# Shaping a nanobody against a DUF3310 domain

The nanobody in this tutorial covers a largely helical surface of a DUF3310 domain-containing protein from Pseudomonadota, where aromatic and aliphatic side chains lie among charged ones. All structures and effects on binding described here come from computer prediction, not from experiment.

Target sequence: MTDDYDPIERPRHYCHRGGIEPFEFIQSNGLGFAAGNVIKYIIRYEEKGGVVDLEKARWYLDRLIDEEISG

Starting nanobody: QVQLQESGGGLVQAGGSLRLSCAASGNISRIDPMGWYRQAPGKERELVASINVFGDTDYADSVKGRFTISRDNAKNTVYLQMNSLKPEDTAVYYCAALDVLLSRFDPNLGGDYDYWGQGTQVTVSS

Here is the predicted structure of the unmutated complex.
């Protein structure tokens, strides 16, 4: 298998090779604002914000958890 | 429910400054981001600035370098410092906030925020 180099697809390392753009995944599954941001920051953190992005994802996840507990 | 109360509007001469405040109350634990929109007579409402609980900000191109949004988490209050005001900044300014559990994901801020204040008039005279 010689598919480990493709200059057009370099940025796809944020997902599986040939994977769906994060925004498209979030919208196609109809995710709400909080869940979408969890996924956005989980996908992003290794390339951009590191632990700060993980803390952002946690904040949105905590909102979802709190709603499930109260409901 | 969430209530948003603006203050700080008024009349100011061109080149002057104003500071708007927006205090949020009620069920605010899931509100993010907050921001300011403005609407001049005969024009569509436009985003001026937004800020989230993490301190990330966004500004309309027309106000970059002149306006600064900030927040005081302890008071659940967002501020808009408006410097170097121009007559074209004249508008009603609305505080707005998004409910992260009610709104759909939209990375382009194209959707409306869920809660809105009554608006405060800013008038900049030449």
């Amino acid at each position: 298998m010689t598919d480990d180099y493709d200059p057009i697809e370099r940025p796809r390392h944020y997902c599986h090779r040939g994977g769906i753009e994060p925004f498209e995944f979030i919208q196609s599954n109809g995710l709400g604002f909080a869940a979408g941001n969890v996924i956005k920051y989980i996908i992003r953190y290794e390339e951009k914000g590191g632990v700060v992005d993980l803390e952002k994802a946690r904040w949105y996840l905590d909102r979802l958890i709190d709603e499930e507990i109260s409901g | 429910q969430v209530q948003l109360q603006e203050s700080g509007g008024g009349l100011v001469q061109a080149g002057g400054s104003l500071r708007l405040s927006c205090a949020a109350s009620g069920n605010i634990s899931r509100i993010d981001p907050m921001g300011w929109y403005r609407q001049a007579p005969g024009k569509e409402r436009e985003l001026v600035a937004s800020i989230n609980v993490f301190g990330d900000t966004d500004y309309a191109d027309s106000v970059k370098g002149r306006f600064t949004i900030s927040r005081d988490n302890a008071k659940n209050t967002v501020y808009l410092q408006m410097n170097s005001l121009k007559p074209e900044d004249t508008a009603v300014y609305y505080c707005a906030a998004l409910d992260v559990l009610l709104s759909r994901f939209d990375p382009n801020l194209g959707g409306d925020y869920d809660y809105w204040g009554q608006g405060t008039q800013v008038t900049v005279s030449s």

Residues are numbered sequentially along each chain, without an antibody numbering scheme. Each mutant is compared with the parent, the best design so far, and replaces it only by scoring above it.

## CDR3 and the patch around the target's Phe23

What does F105V do to the starting design?

Prediction: The mutant scores below the parent. The binder's Phe105 lies against the target's Phe23, Ile26, Phe33, Gly36 and Asn37 and forms a backbone hydrogen bond with Leu31. Valine holds none of these contacts, and the binder's Pro107 also leaves Phe23. In this setting, the smaller side chain seems to let the loop slip off the patch.

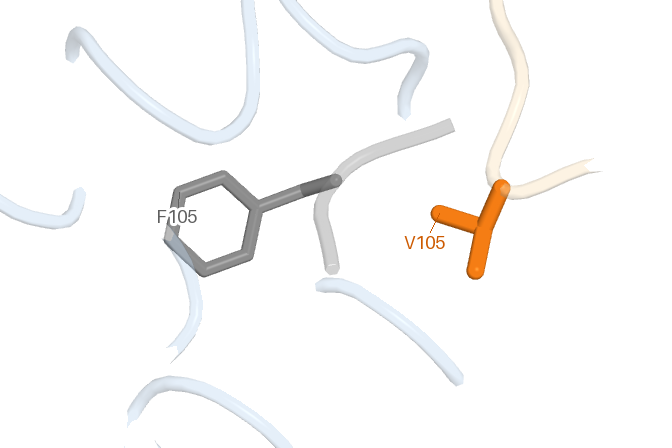
F105V with the old binder laid onto the new pose, the old side chain gray and the new orange; target residues, blue in these close-ups, are too distant to be drawn. Dashes in these pictures mark polar contacts in a single prediction; only those that persist from model to model count as bonds in the text.

How does D114S, further along CDR3, compare?

Prediction: It scores above the parent and is carried forward. The substitution removes a negative charge, but neither aspartate nor serine keeps a contact with the target, so the contacts do not explain the gain.

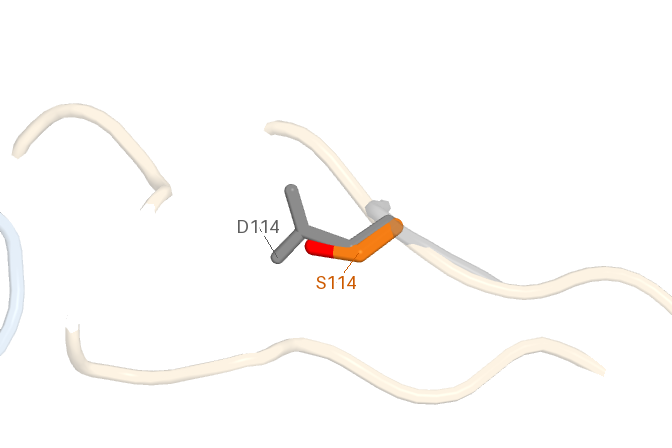
D114S with the old binder laid onto the new pose and no target residue near enough to draw.

What happens when L109W puts a large ring into the same loop?

Prediction: The mutant scores level with the parent, which stays. Neither side chain settles against the target, so the added bulk apparently goes unused. A hydrogen bond appears elsewhere, from the binder's Asp32 to the target's Tyr60.

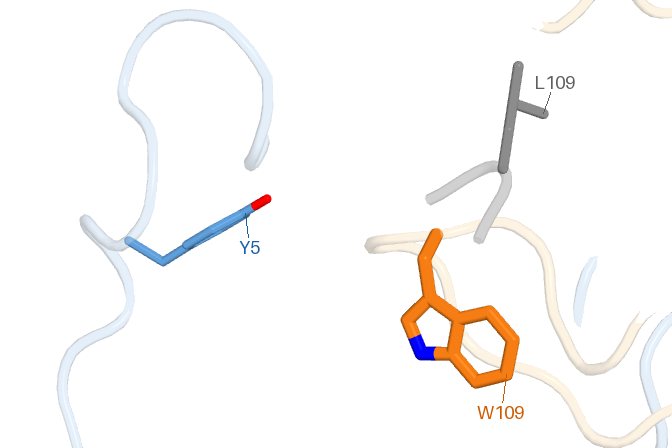
L109W beside the target's Tyr5.

## The helix from Lys56 to Glu67 and the neighbouring patch

How does V53L in CDR2 fare?

Prediction: It scores about the same as the parent and is not kept. Valine and leucine both rest on the target's Trp59, whose broad ring seems to accept either.

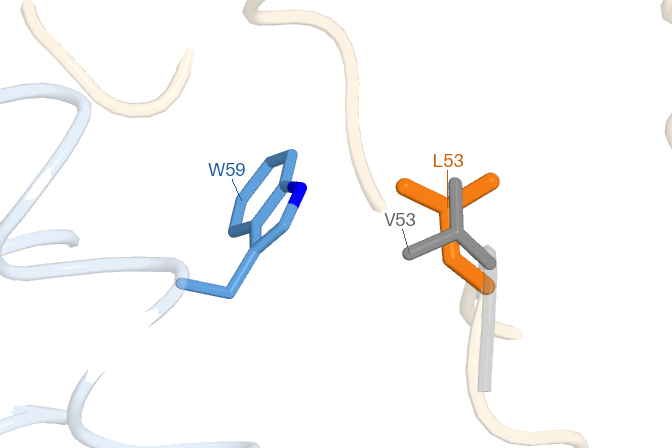
V53L next to the target's Trp59.

What follows from L101I, which moves a branch in a CDR3 side chain?

Prediction: This mutant scores above the parent and takes its place. Both isomers touch the target's Arg63, Leu64 and Glu67. Isoleucine may fit that spot more snugly, but the unchanged partners offer no clear explanation.

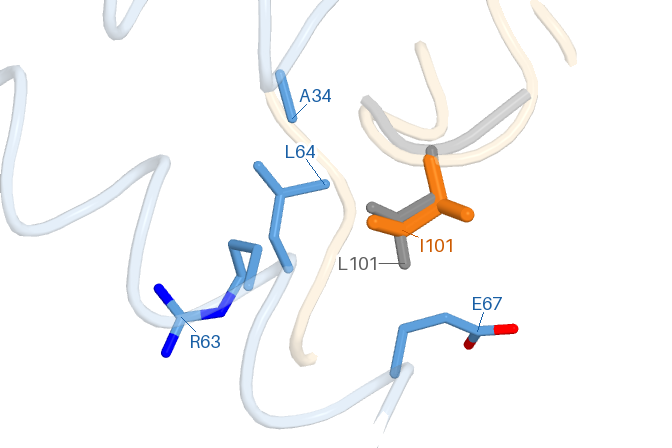
L101I among the target's Ala34, Arg63, Leu64 and Glu67.

What about F105W?

Prediction: The two designs score alike, and the parent remains. Tryptophan keeps the target's Phe23, Ile26, Gly36 and Asn37 but gives up Phe33, while the binder's Asp32 bonds to the target's Tyr60. The patch appears to have room for a larger ring without rewarding it.

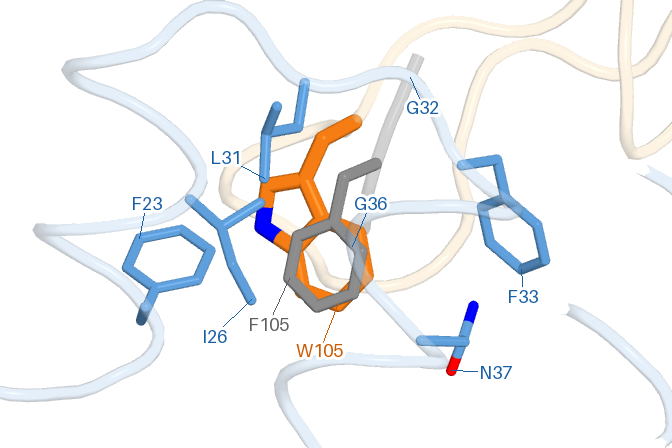
F105W with the target's Phe23, Ile26, Phe33, Gly36 and Asn37.

## CDR3 and the target's Phe33

How do I101V, S103Y and N108Q act together?

Prediction: The mutant scores far below the parent. Val101 loses the target's Leu64, Tyr103 keeps the backbone hydrogen bond to the target's Phe33 and now leans on that residue, and position 108 stays clear of the target. The pose shifts, and despite some new contacts elsewhere, the binder's Phe105 leaves the target's Gly36 and Asn37. The tyrosine may crowd the loop, though no single substitution can be blamed.

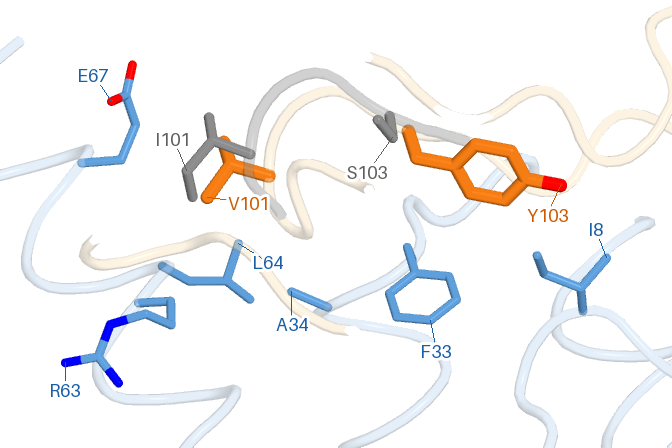
I101V and S103Y near the target's Phe33, Ala34, Arg63, Leu64 and Glu67.

What is the effect of L98A?

Prediction: The alanine mutant scores below the parent. The binder's Leu98 rests against the target's Phe33, which alanine no longer reaches, suggesting that this ring needs a sizeable nonpolar partner. The bond from the binder's Asp32 to the target's Tyr60 appears again, so it is a poor guide to outcome.

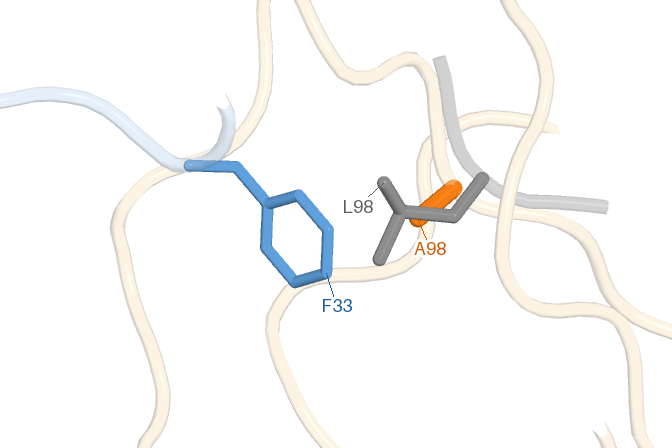
L98A beside the target's Phe33.

Where does the combination of I101V, S103D and F105Y land?

Prediction: It scores below the parent. Tyr105 keeps the phenylalanine's partners and Asp103 keeps the backbone bond to the target's Phe33, but Val101 retains only the target's Glu67, losing Arg63 and Leu64. That shorter reach, or a charge beside the Phe33 ring, could be responsible.

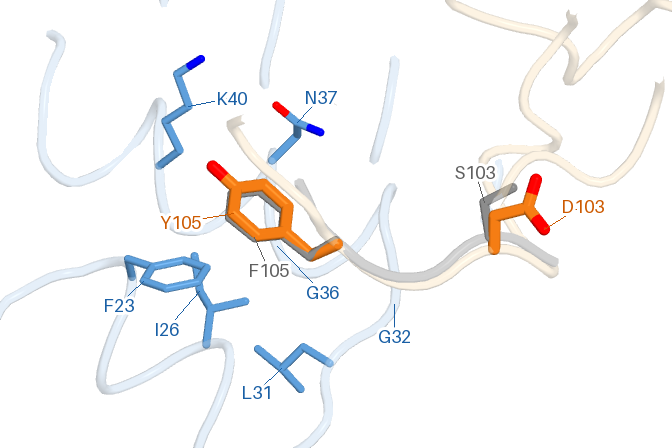
F105Y and S103D with the target's Phe23, Ile26, Gly36, Asn37 and Lys40.

And I101L with F105K and N108S?

Prediction: This mutant scores far below the parent. Leu101 keeps the same target partners and Ser108 has none, while Lys105 only grazes the target's Phe33 and abandons the rest of the patch. A charged amine is a poor match for such an oily surface, so lysine is the likely main cause, although the mutant also undoes the favorable L101I.

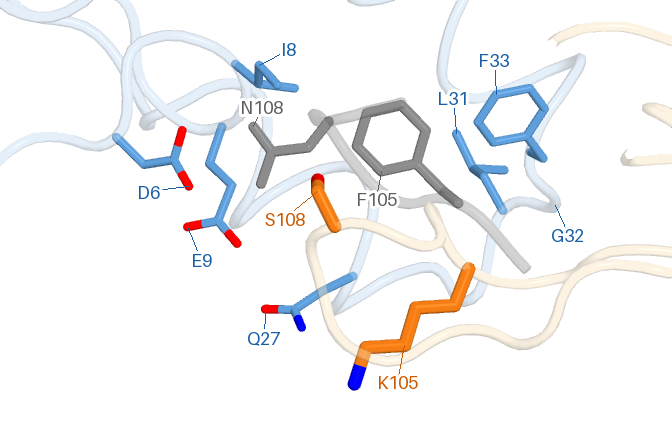
F105K and N108S near the target's Gln27, Leu31, Gly32 and Phe33.

## Around the target's Trp59

What comes of V100T, which trades a methyl group for a hydroxyl?

Prediction: The mutant scores on a par with the parent and is set aside. Threonine still touches the target's Phe33 and Trp59 and keeps the backbone hydrogen bond to Ala34, though packing against Ala34 and Arg63 lapses. Its valine-like shape may be enough here.

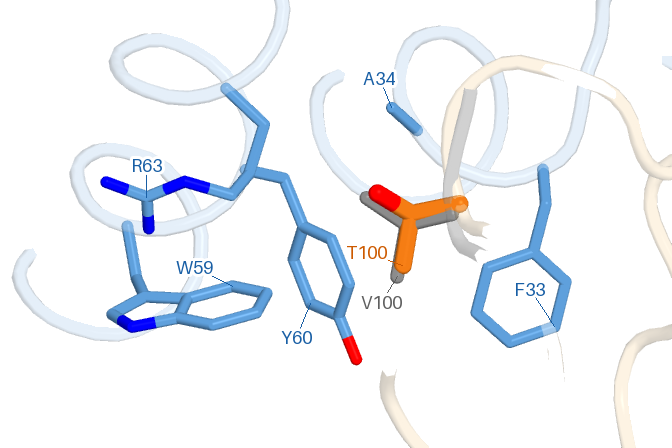
V100T among the target's Phe33, Ala34, Trp59, Tyr60 and Arg63.

How does F54L in CDR2 compare?

Prediction: It scores below the parent. The binder's Phe54 spans the target's Lys56, Trp59 and Tyr60, whereas leucine reaches only Lys56, and the binder's Val53 loses Trp59 too. A flat ring probably covers these aromatic residues in a way leucine cannot.

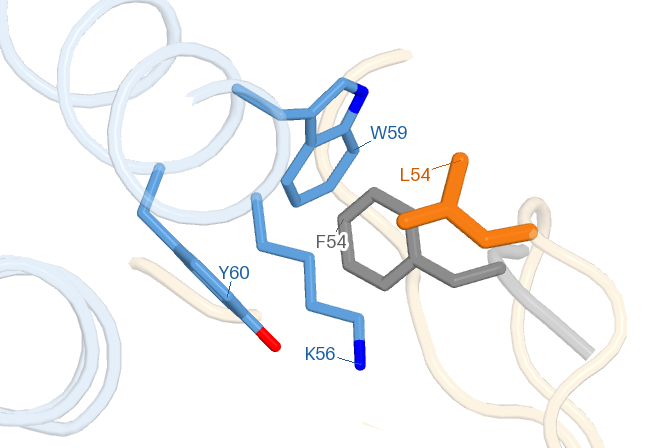
F54L with the target's Lys56, Trp59 and Tyr60.

## Across the three loops

What results from P33A, D56E and F105V together?

Prediction: The mutant scores above the parent, and all three substitutions are carried forward. The binder's Ala33 gives up proline's contact with the target's Phe33, and Glu56 preserves the salt bridge to the target's Lys56. This time Val105 stays on the target's Phe23, Ile26 and Phe33, losing only Gly36 and Asn37. The binder's Asp32 gains packing and a hydrogen bond with the target's Tyr60, Ser103 now rests against the target's Phe33, and Ile101 leaves the target's Arg63.

F105V alone scored below the starting design, so its effect seems to depend on the surrounding sequence. The gain cannot be assigned to any one substitution.

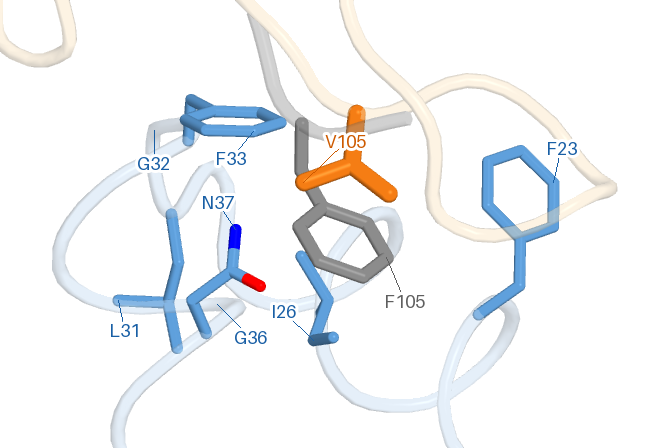
F105V with the target's Phe23, Ile26, Phe33, Gly36 and Asn37.

How does this parent respond to S103R?

Prediction: The mutant scores far below it. Arginine keeps both the backbone bond and the packing with the target's Phe33, and Ile101 regains the target's Arg63. However, the binder's Val105 loses Phe33, and its Leu109 loses the contacts it makes in this parent with the target's Pro22 and Lys40. The long, charged side chain may unseat the rest of the loop.

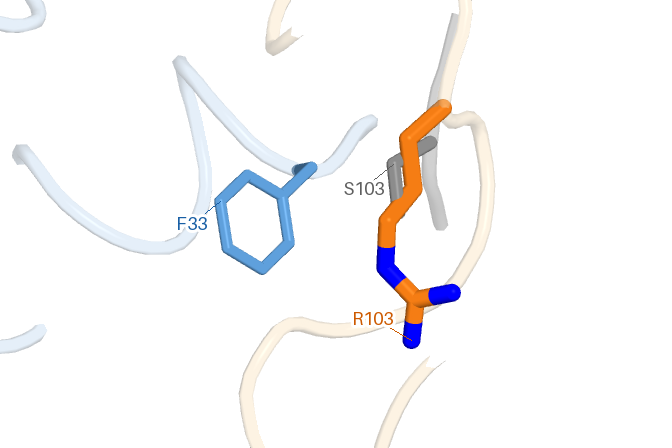
S103R beside the target's Phe33.

What does L98D do?

Prediction: This mutant also scores far below the parent. Aspartate only brushes the target's Phe33, which leucine covers. The binder's Ser103 loses its backbone bond to Phe33, and Val105 and Leu109 part from the target's Ile26 and Pro22, respectively. As with alanine, nonpolar contact is lost, and the charge probably adds a cost because it is hard to bury.

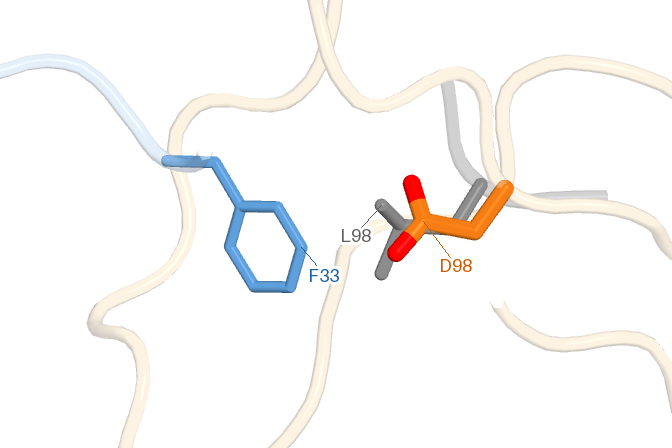
L98D beside the target's Phe33.

How do F54L, I101T and V105A fare as a set?

Prediction: They score far below the parent, and the binder cannot be placed reliably on the target. In the parent, these positions cover the target's Trp59 and Tyr60, its Leu64, and its Phe23 patch. Trimming nonpolar surface at all three may leave too little to hold the binder, though only F54L has been tested alone.

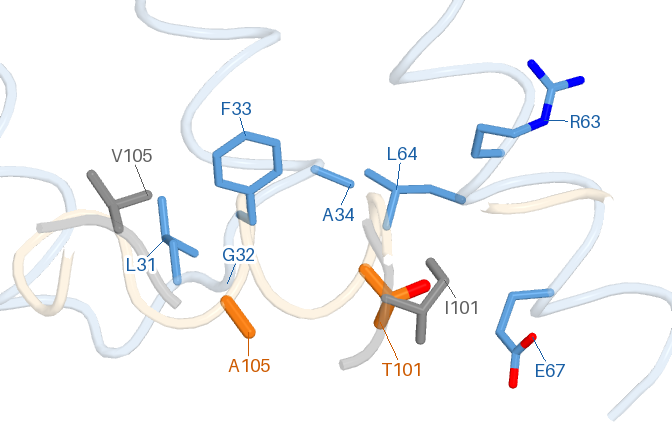
V105A and I101T, laid onto the parent's pose, near the target's Phe33, Arg63, Leu64 and Glu67.

What about D32M, F54W and E56W?

Prediction: The mutant scores far below the parent, again with no dependable binding position. The substitutions remove the side chains that hydrogen-bond to the target's Tyr60 and pair with its Lys56, and they enlarge the ring at binder position 54. Lost polar pairing and crowding are both plausible causes.

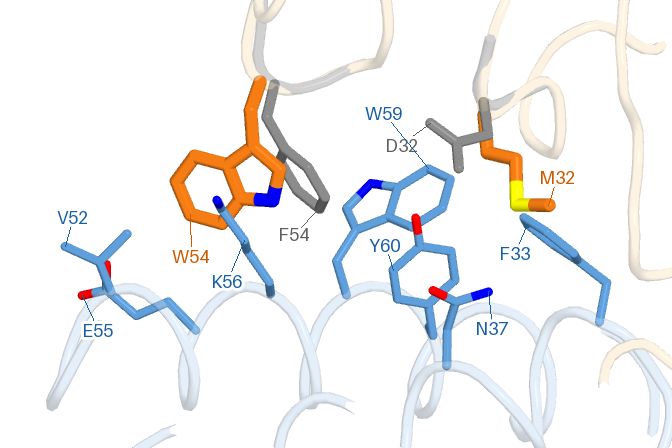
F54W and D32M, laid onto the parent's pose, near the target's Lys56, Trp59 and Tyr60.

## What the target asks of a binder

The best design carries P33A, D56E, L101I, F105V and D114S. It scores far above the starting nanobody, and its interface is predicted with confidence.

Final nanobody: QVQLQESGGGLVQAGGSLRLSCAASGNISRIDAMGWYRQAPGKERELVASINVFGETDYADSVKGRFTISRDNAKNTVYLQMNSLKPEDTAVYYCAALDVILSRVDPNLGGDYSYWGQGTQVTVSS

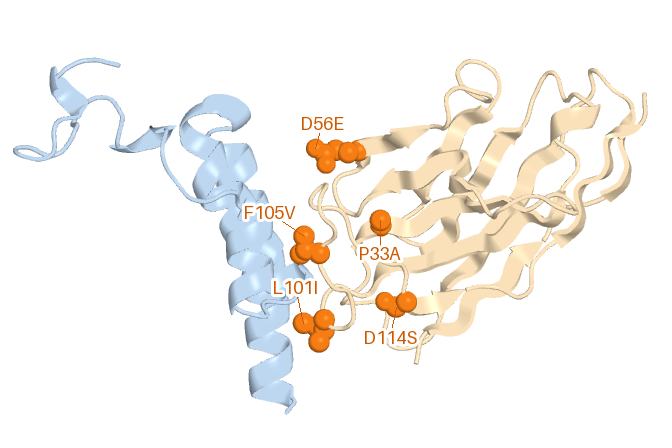
The final complex, with the target pale blue, the binder pale orange and the side chains that differ from the start as orange spheres.

The predictions favor nonpolar cover for the target's Phe33 and the patch at Phe23 and Ile26. That means leucine at binder position 98 and a hydrophobic residue at 105, where phenylalanine and tryptophan are comparable and valine serves only in some sequences. The binder's Pro107 and Leu109 extend this cover. Valine or threonine at 100 and a small serine at 103 make backbone hydrogen bonds to the target's Ala34 and Phe33.

Along the helix, the predictions favor phenylalanine at binder position 54 against the target's Trp59 and Tyr60, valine or leucine at 53, and isoleucine at 101 against the target's Leu64. The best design also keeps salt bridges from an acidic residue at 56 to the target's Lys56 and from Arg30 to the target's Glu67, though neither is tested in isolation.

They disfavor shrinking the binder's Leu98 or Phe54, placing aspartate at 98 or arginine at 103, and, on the evidence of combined substitutions, putting lysine at 105 or trimming several hydrophobic contacts at once.